User: Which surface does this nanobody cover on the DUF6455 domain-containing protein from Hyphomicrobiales?

Target: MSLKGIFTRILRHGDLFEGMVCKLGLDDRMAGLPHAAEVHRRAANRCLSCSEGDACEEWLKGSGTPDEAPGYCRNHDMLMRLKKLEDATA

Starting nanobody: QVQLAESGGGLVQPGGSLRLSCSASGGIFYIFLMGWYRQAPGKQRELVASIIDFGGYITNYADSVKGRFTISRDNVEKRVYLEMNNLKPEDTAVYYCNARYAGIDYWGQGTQVTVSS

Modelled complex:
């Protein structure tokens, strides 16, 4: 694997993760978390080990504001816990 | 919506040093890609340095600044820095902070760096 291949993977997965956070409407909630940097680092590591990048990219192309992260997403449970808290405080 | 604010520009003699700082605000979770671009009069904006924090830090530099400039970030204070050493007249430009969040590029207002005798 070339250094360019590694950079491309990290850039791609970063865009996918942040795109998912944004599409779920969770960016403000995540920014307000205690220890947000640690949450981000752990989420990034889960995402970098993910093999479902193509499926994630297709999910992001869908219209609307979905209520759930895809089931294959390694950050699914974390994102759904945050989504539940958002609904309760809205 | 990301808002970026640069500081640290100024006038410096050749061989001198400057430290640029950029702060990010706007209620964002975490910006994984930040960087510095520069634009001299009549020229296109060009990448100077970028830093990625996604599971680890990765830096990238334009060939013209390698060994002289260092990019770093402070995730607690949500800032990115550019340490510029051994400055040359060719480094004279407006320097812009850049962040990429959710596929969208955001830009600061720019800070002038002038390297002149």

Reply: It covers a helical surface where nonpolar target residues such as I10, L11 and M30 lie alongside polar D15, E18 and H40. Numbering is sequential along each chain, with no antibody scheme. All structures and outcomes here are computed, and none has been checked by experiment.

User: With the starting design as the parent, what does Y30L/F32W do?

Reply: It gives a poorer predicted binder. In the parent's CDR1, Y30 rests against target A37 and H40, while F32 meets target L11, G14, D15 and E18, with a backbone hydrogen bond to E18. The mutant cannot be placed reliably, and neither swap can be blamed alone.

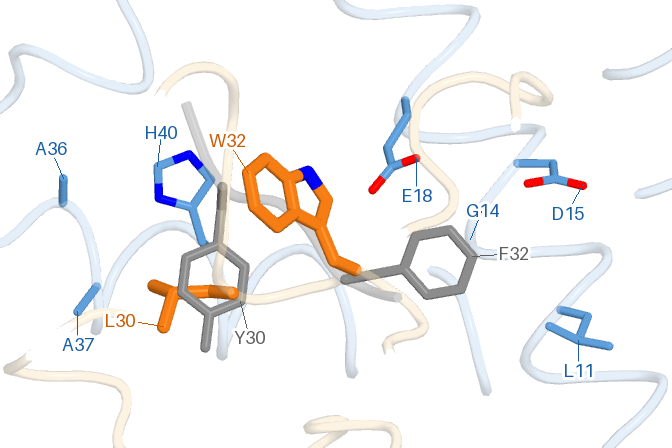
Y30L/F32W near target L11, E18, A37 and H40, with old side chains gray, new ones orange and target residues blue. These views use one predicted model apiece and draw its polar contacts as dashes; only those that persist from model to model count as bonds in the text.

User: What about F29S in CDR1?

Reply: Predicted binding is about the same, so the parent stays. Serine keeps the ring's contacts with target M30, A31, A36 and H40 and adds a hydrogen bond to H40. Elsewhere, binder Y30 and L33 gain contacts while F54 loses some, so the changes may cancel.

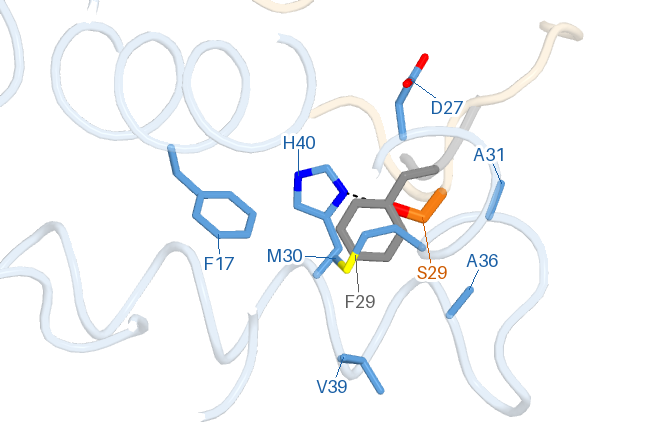
F29S beside target M30, A31, A36 and H40.

User: And F32M?

Reply: This mutant is a far poorer predicted binder. A flexible chain replaces the ring that lies against target L11, G14, D15 and E18, and no dependable pose emerges to show why that matters.

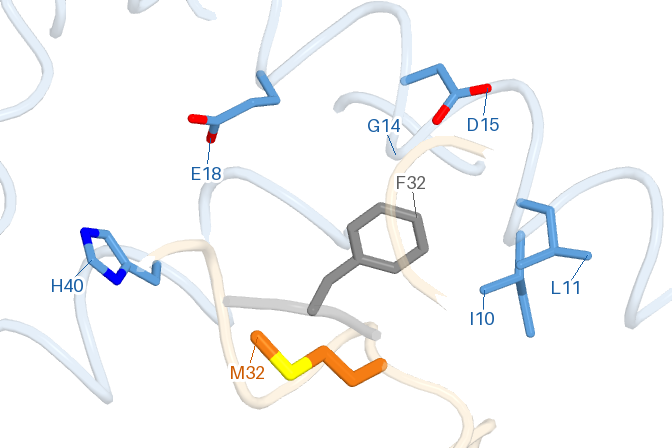
F32M with target L11, G14, D15 and E18.

User: How does Y101I in CDR3 fare?

Reply: It makes a much poorer predicted binder. The parent's tyrosine leans on target E18, whereas the mutant's placement is uncertain. A short, branched side chain may be unable to stand in for the flat ring.

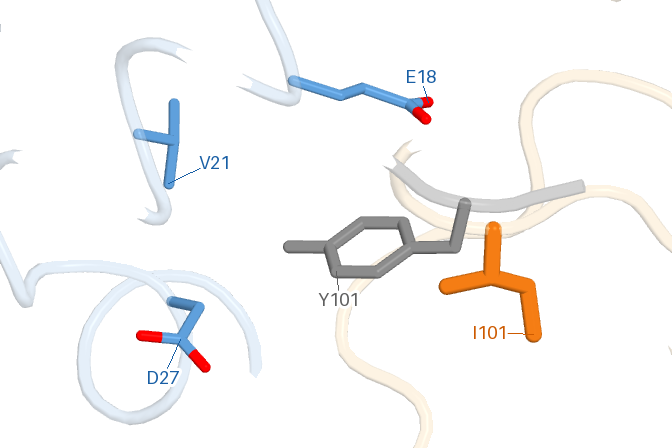
Y101I near target E18, V21 and D27.

User: What happens with F29D?

Reply: The result is a poorer predicted binder, with no reliable pose. Since serine is tolerated here, losing the ring is an unlikely cause. More plausibly, a negative charge is unwelcome beside nonpolar target M30, A31 and A36.

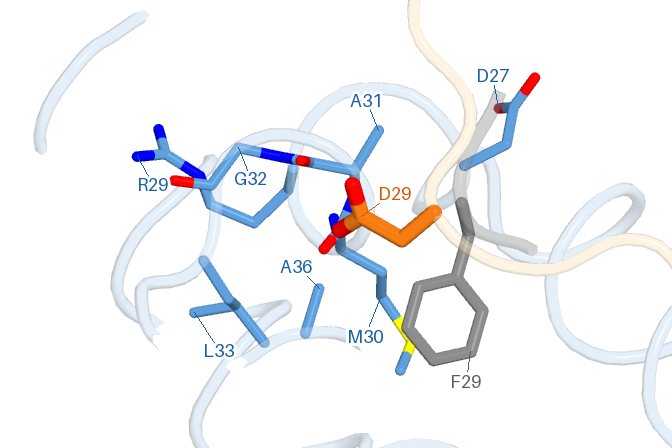
F29D laid onto the parent's pose, near target D27, M30, A31 and A36.

User: And I31R in CDR1?

Reply: Predicted binding is poorer. The isoleucine only grazes target E18. Arginine could in principle pair with that acid, but the mutant has no trustworthy pose, so the contacts leave the loss unexplained.

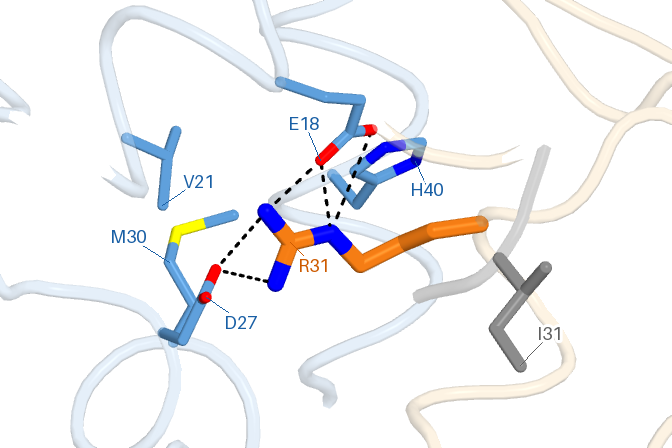
I31R with target E18, V21, D27, M30 and H40.

User: What does F29S/I52L do?

Reply: It yields a better predicted binder and becomes the parent. Binder S29 hydrogen-bonds to target H40, and CDR2's L52 reaches target F7 while keeping isoleucine's contact with I10. Binder Y30 adds a backbone hydrogen bond to H40 and contact with target R41. Because F29S alone is neutral, the gain probably comes from leucine or from the pairing.

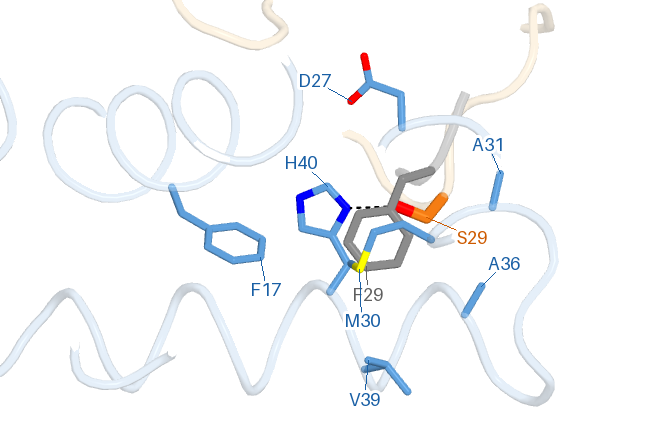
The F29S swap beside target M30, A36 and H40.

User: From that parent, how does L33Y in CDR1 do?

Reply: It is a poorer predicted binder. Leucine and tyrosine both touch target F7 and L11, so no lost partner explains it. The larger, stiffer ring may fit this greasy patch less comfortably.

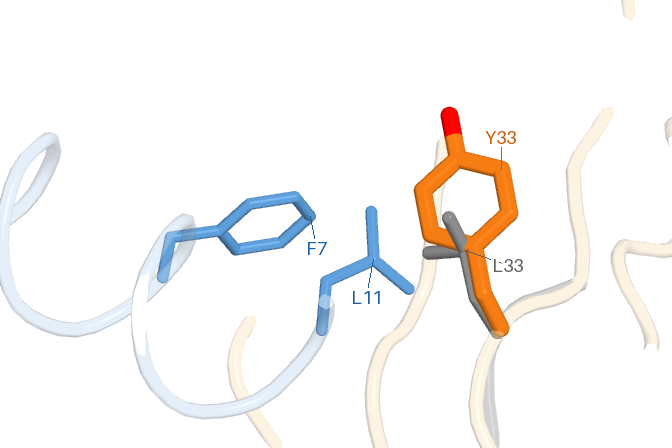
L33Y against target F7 and L11.

User: What about Y101A?

Reply: A far poorer predicted binder results. In this parent, Y101 lies against target E18 and C22 and hydrogen-bonds to target D27. Alanine has neither the reach nor the hydroxyl, which may be why the mutant finds no convincing pose.

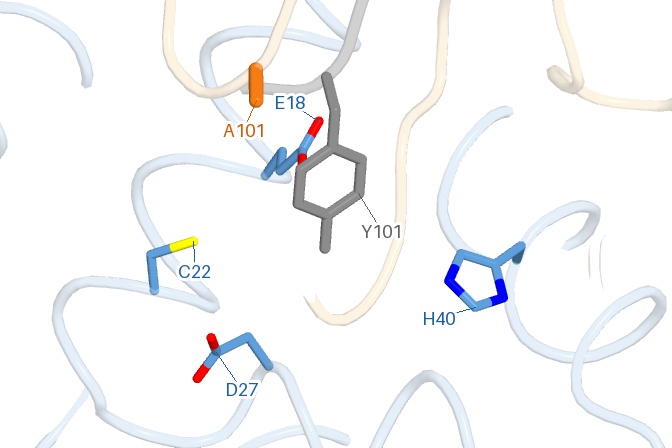
Y101A near target E18, C22 and D27.

User: And L33F/I58D?

Reply: Together they make a poorer predicted binder. Binder F33 keeps leucine's partners, target F7 and L11, but in CDR2, D58 hardly reaches the F7 ring that I58 rests on. Either extra bulk or a charge beside that ring could be responsible.

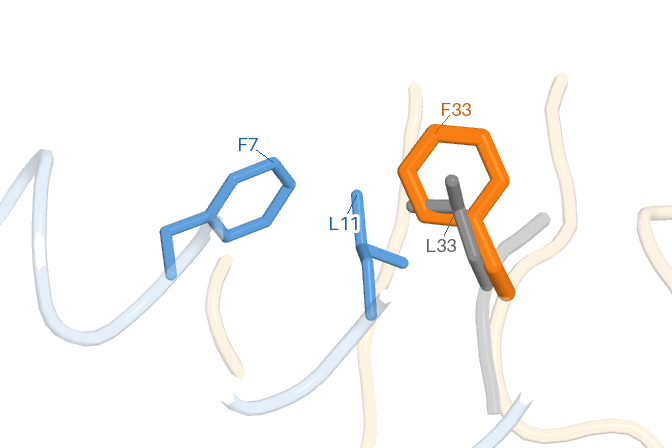
The L33F swap against target F7 and L11.

User: How does Y30D/L33M turn out?

Reply: Predicted binding is far poorer. The parent's Y30 spans target A37, H40 and R41, and its L33 covers target F7 and L11. Both patches are altered at once and the mutant's pose is unresolved, so the effects cannot be separated.

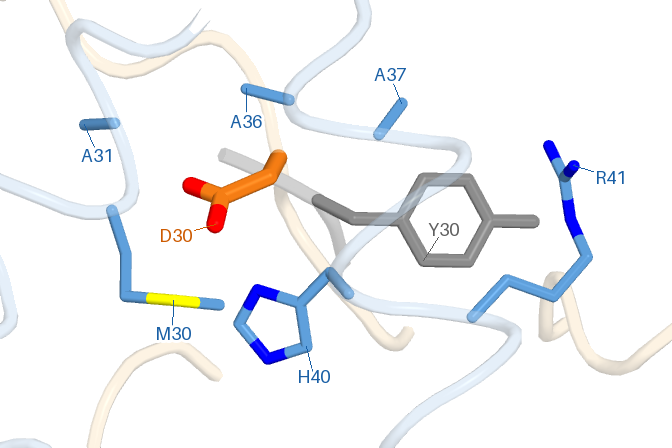
The Y30D swap near target A37, H40 and R41.

User: What does F54G in CDR2 do?

Reply: This is a better predicted binder, and the swap carries forward. The phenylalanine contacts target I10, A44, N45 and L48, whereas glycine just brushes I10. Binder F32 also loses its packing against target E18. Lost contacts do not explain a gain, but glycine may relieve crowding or let the loop bend more easily.

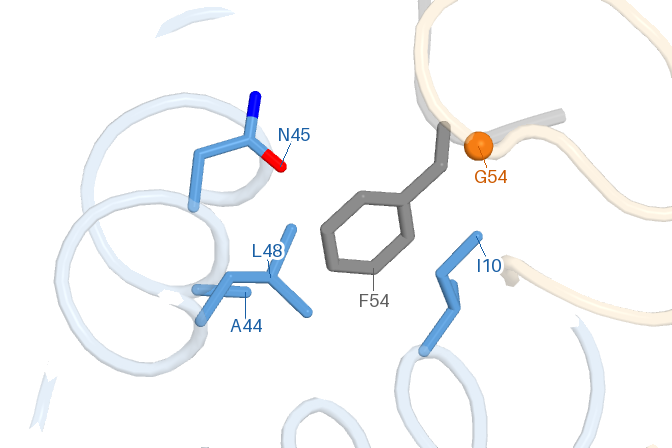
F54G with target I10, A44, N45 and L48.

User: And L33A on that parent?

Reply: It is a much poorer predicted binder. Alanine gives up target F7 and scarcely meets L11. Binder S29 also loses target M30, A36 and its hydrogen bond to H40. Despite new contacts elsewhere, this suggests that leucine helps seat the whole of CDR1.

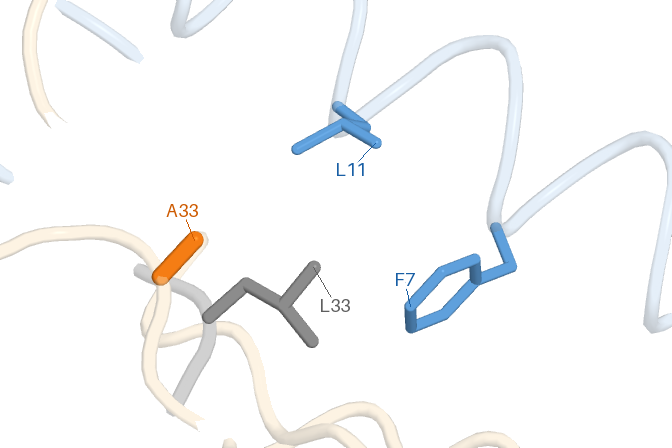
L33A beside target F7 and L11.

User: What about S29Y/L52I?

Reply: The pair gives a far poorer predicted binder. Binder Y29 covers target M30, A31, A36 and H40 but lacks serine's hydrogen bond, and binder Y30 loses its backbone bond to H40. Binder I52 adds target L11, while binder L33 loses F7. Weaker anchoring at H40 is a plausible cause, though neither swap is isolated.

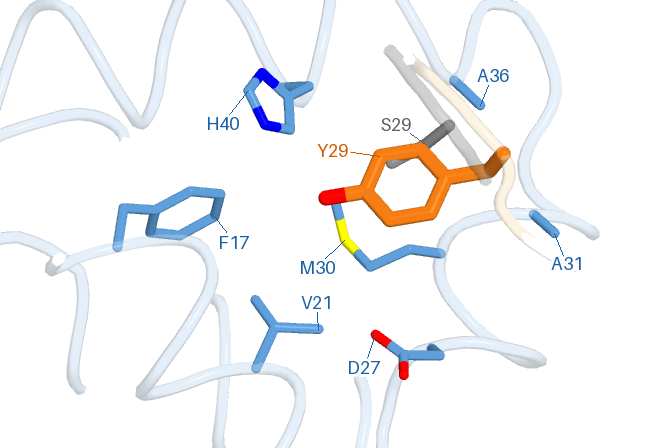
The S29Y swap beside target M30, A31, A36 and H40.

User: How does Y30E/D53W fare?

Reply: It comes out a far poorer predicted binder, without a settled pose. Glutamate removes the ring lying along target A37, H40 and R41. Tryptophan adds bulk in CDR2, where D53 only skims target I10 and R41. Either could disturb the fit.

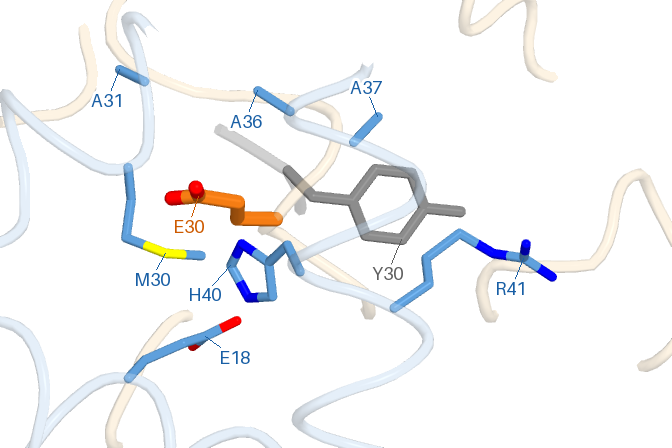
The Y30E swap laid onto the parent's pose, near target A37, H40 and R41.

User: And L33G?

Reply: Predicted binding is much poorer. Leucine's packing against target F7 and L11 disappears, with no lasting contact from glycine, and binder F32 loses target H40 and R41. As with alanine, the patch seems to need more nonpolar bulk.

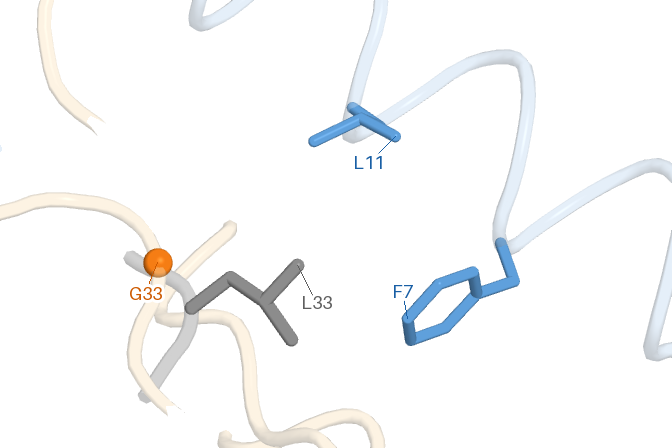
L33G beside target F7 and L11.

User: What does L52V do?

Reply: This mutant is a far poorer predicted binder. Valine still touches target F7 and I10, and binder I58 gains F7, so the contacts offer no clear reason. Valine and isoleucine both branch next to the backbone, and leucine's more distant branch may fit better.

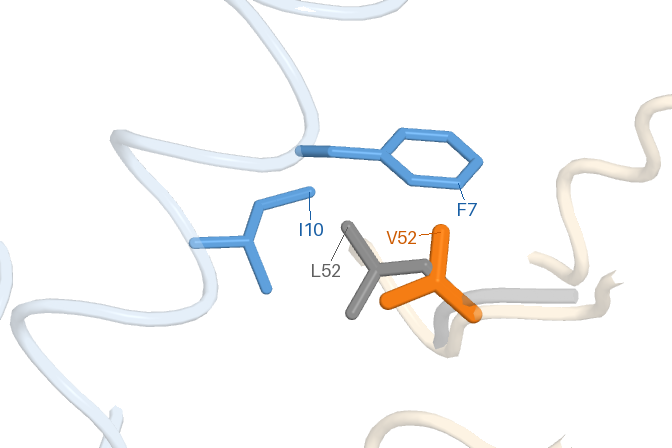
L52V against target F7 and I10.

User: And F32L?

Reply: It makes a better predicted binder and is kept. In this parent, F32 meets target G14, H40, R41 and A44. Leucine retains only A44, while binder D53 now settles against R41. Removing the ring may make room for that pairing. Size alone is not the explanation, since methionine does badly here, albeit in an earlier parent.

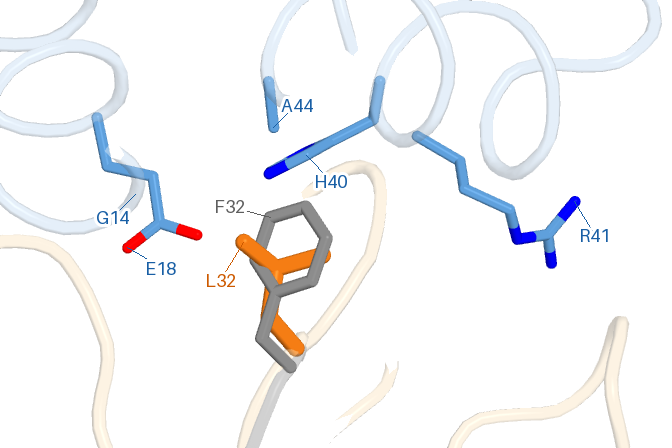
F32L with target G14, H40, R41 and A44.

User: Which design is best overall?

Reply: The one carrying F29S/F32L/I52L/F54G. It is a far better predicted binder than the start, with a confidently modelled interface.

Its sequence: QVQLAESGGGLVQPGGSLRLSCSASGGISYILLMGWYRQAPGKQRELVASILDGGGYITNYADSVKGRFTISRDNVEKRVYLEMNNLKPEDTAVYYCNARYAGIDYWGQGTQVTVSS

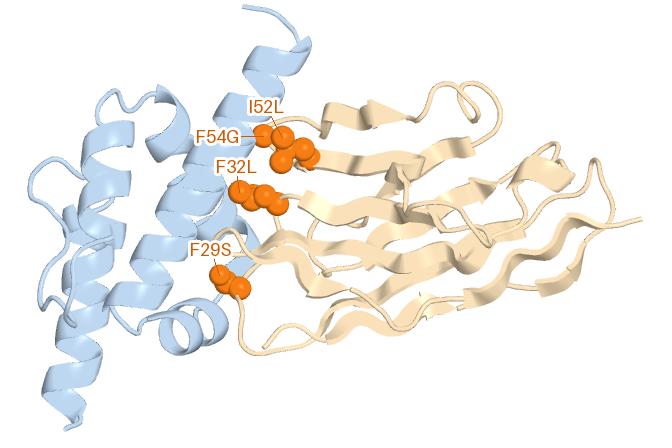
The final complex, with the target pale blue, the binder pale orange and side chains that differ from the start as orange spheres.

User: What does this target want from a binder?

Reply: The predictions favor nonpolar cover for target F7, I10 and L11, supplied by binder L33, L52 and I58. Around target H40, they favor a small hydrogen-bonding serine at binder position 29, alongside L52, and tyrosine at 30. Target R41 takes a hydrogen bond from that tyrosine, a salt bridge from binder D53 and a backbone hydrogen bond from framework N75.

In CDR3, R100 pairs with target D15, Y101 rests on target E18 and bonds to D27, and A102 makes a backbone bond to E18. Leucine at binder position 32 and glycine at 54 are preferred to phenylalanine, despite touching less of the target.

The predictions argue against shrinking binder L33 or making it aromatic, shortening L52, removing the ring of Y101, and placing aspartate at 29 or arginine at 31. Replacing Y30 also looks risky, though that evidence comes only from paired swaps.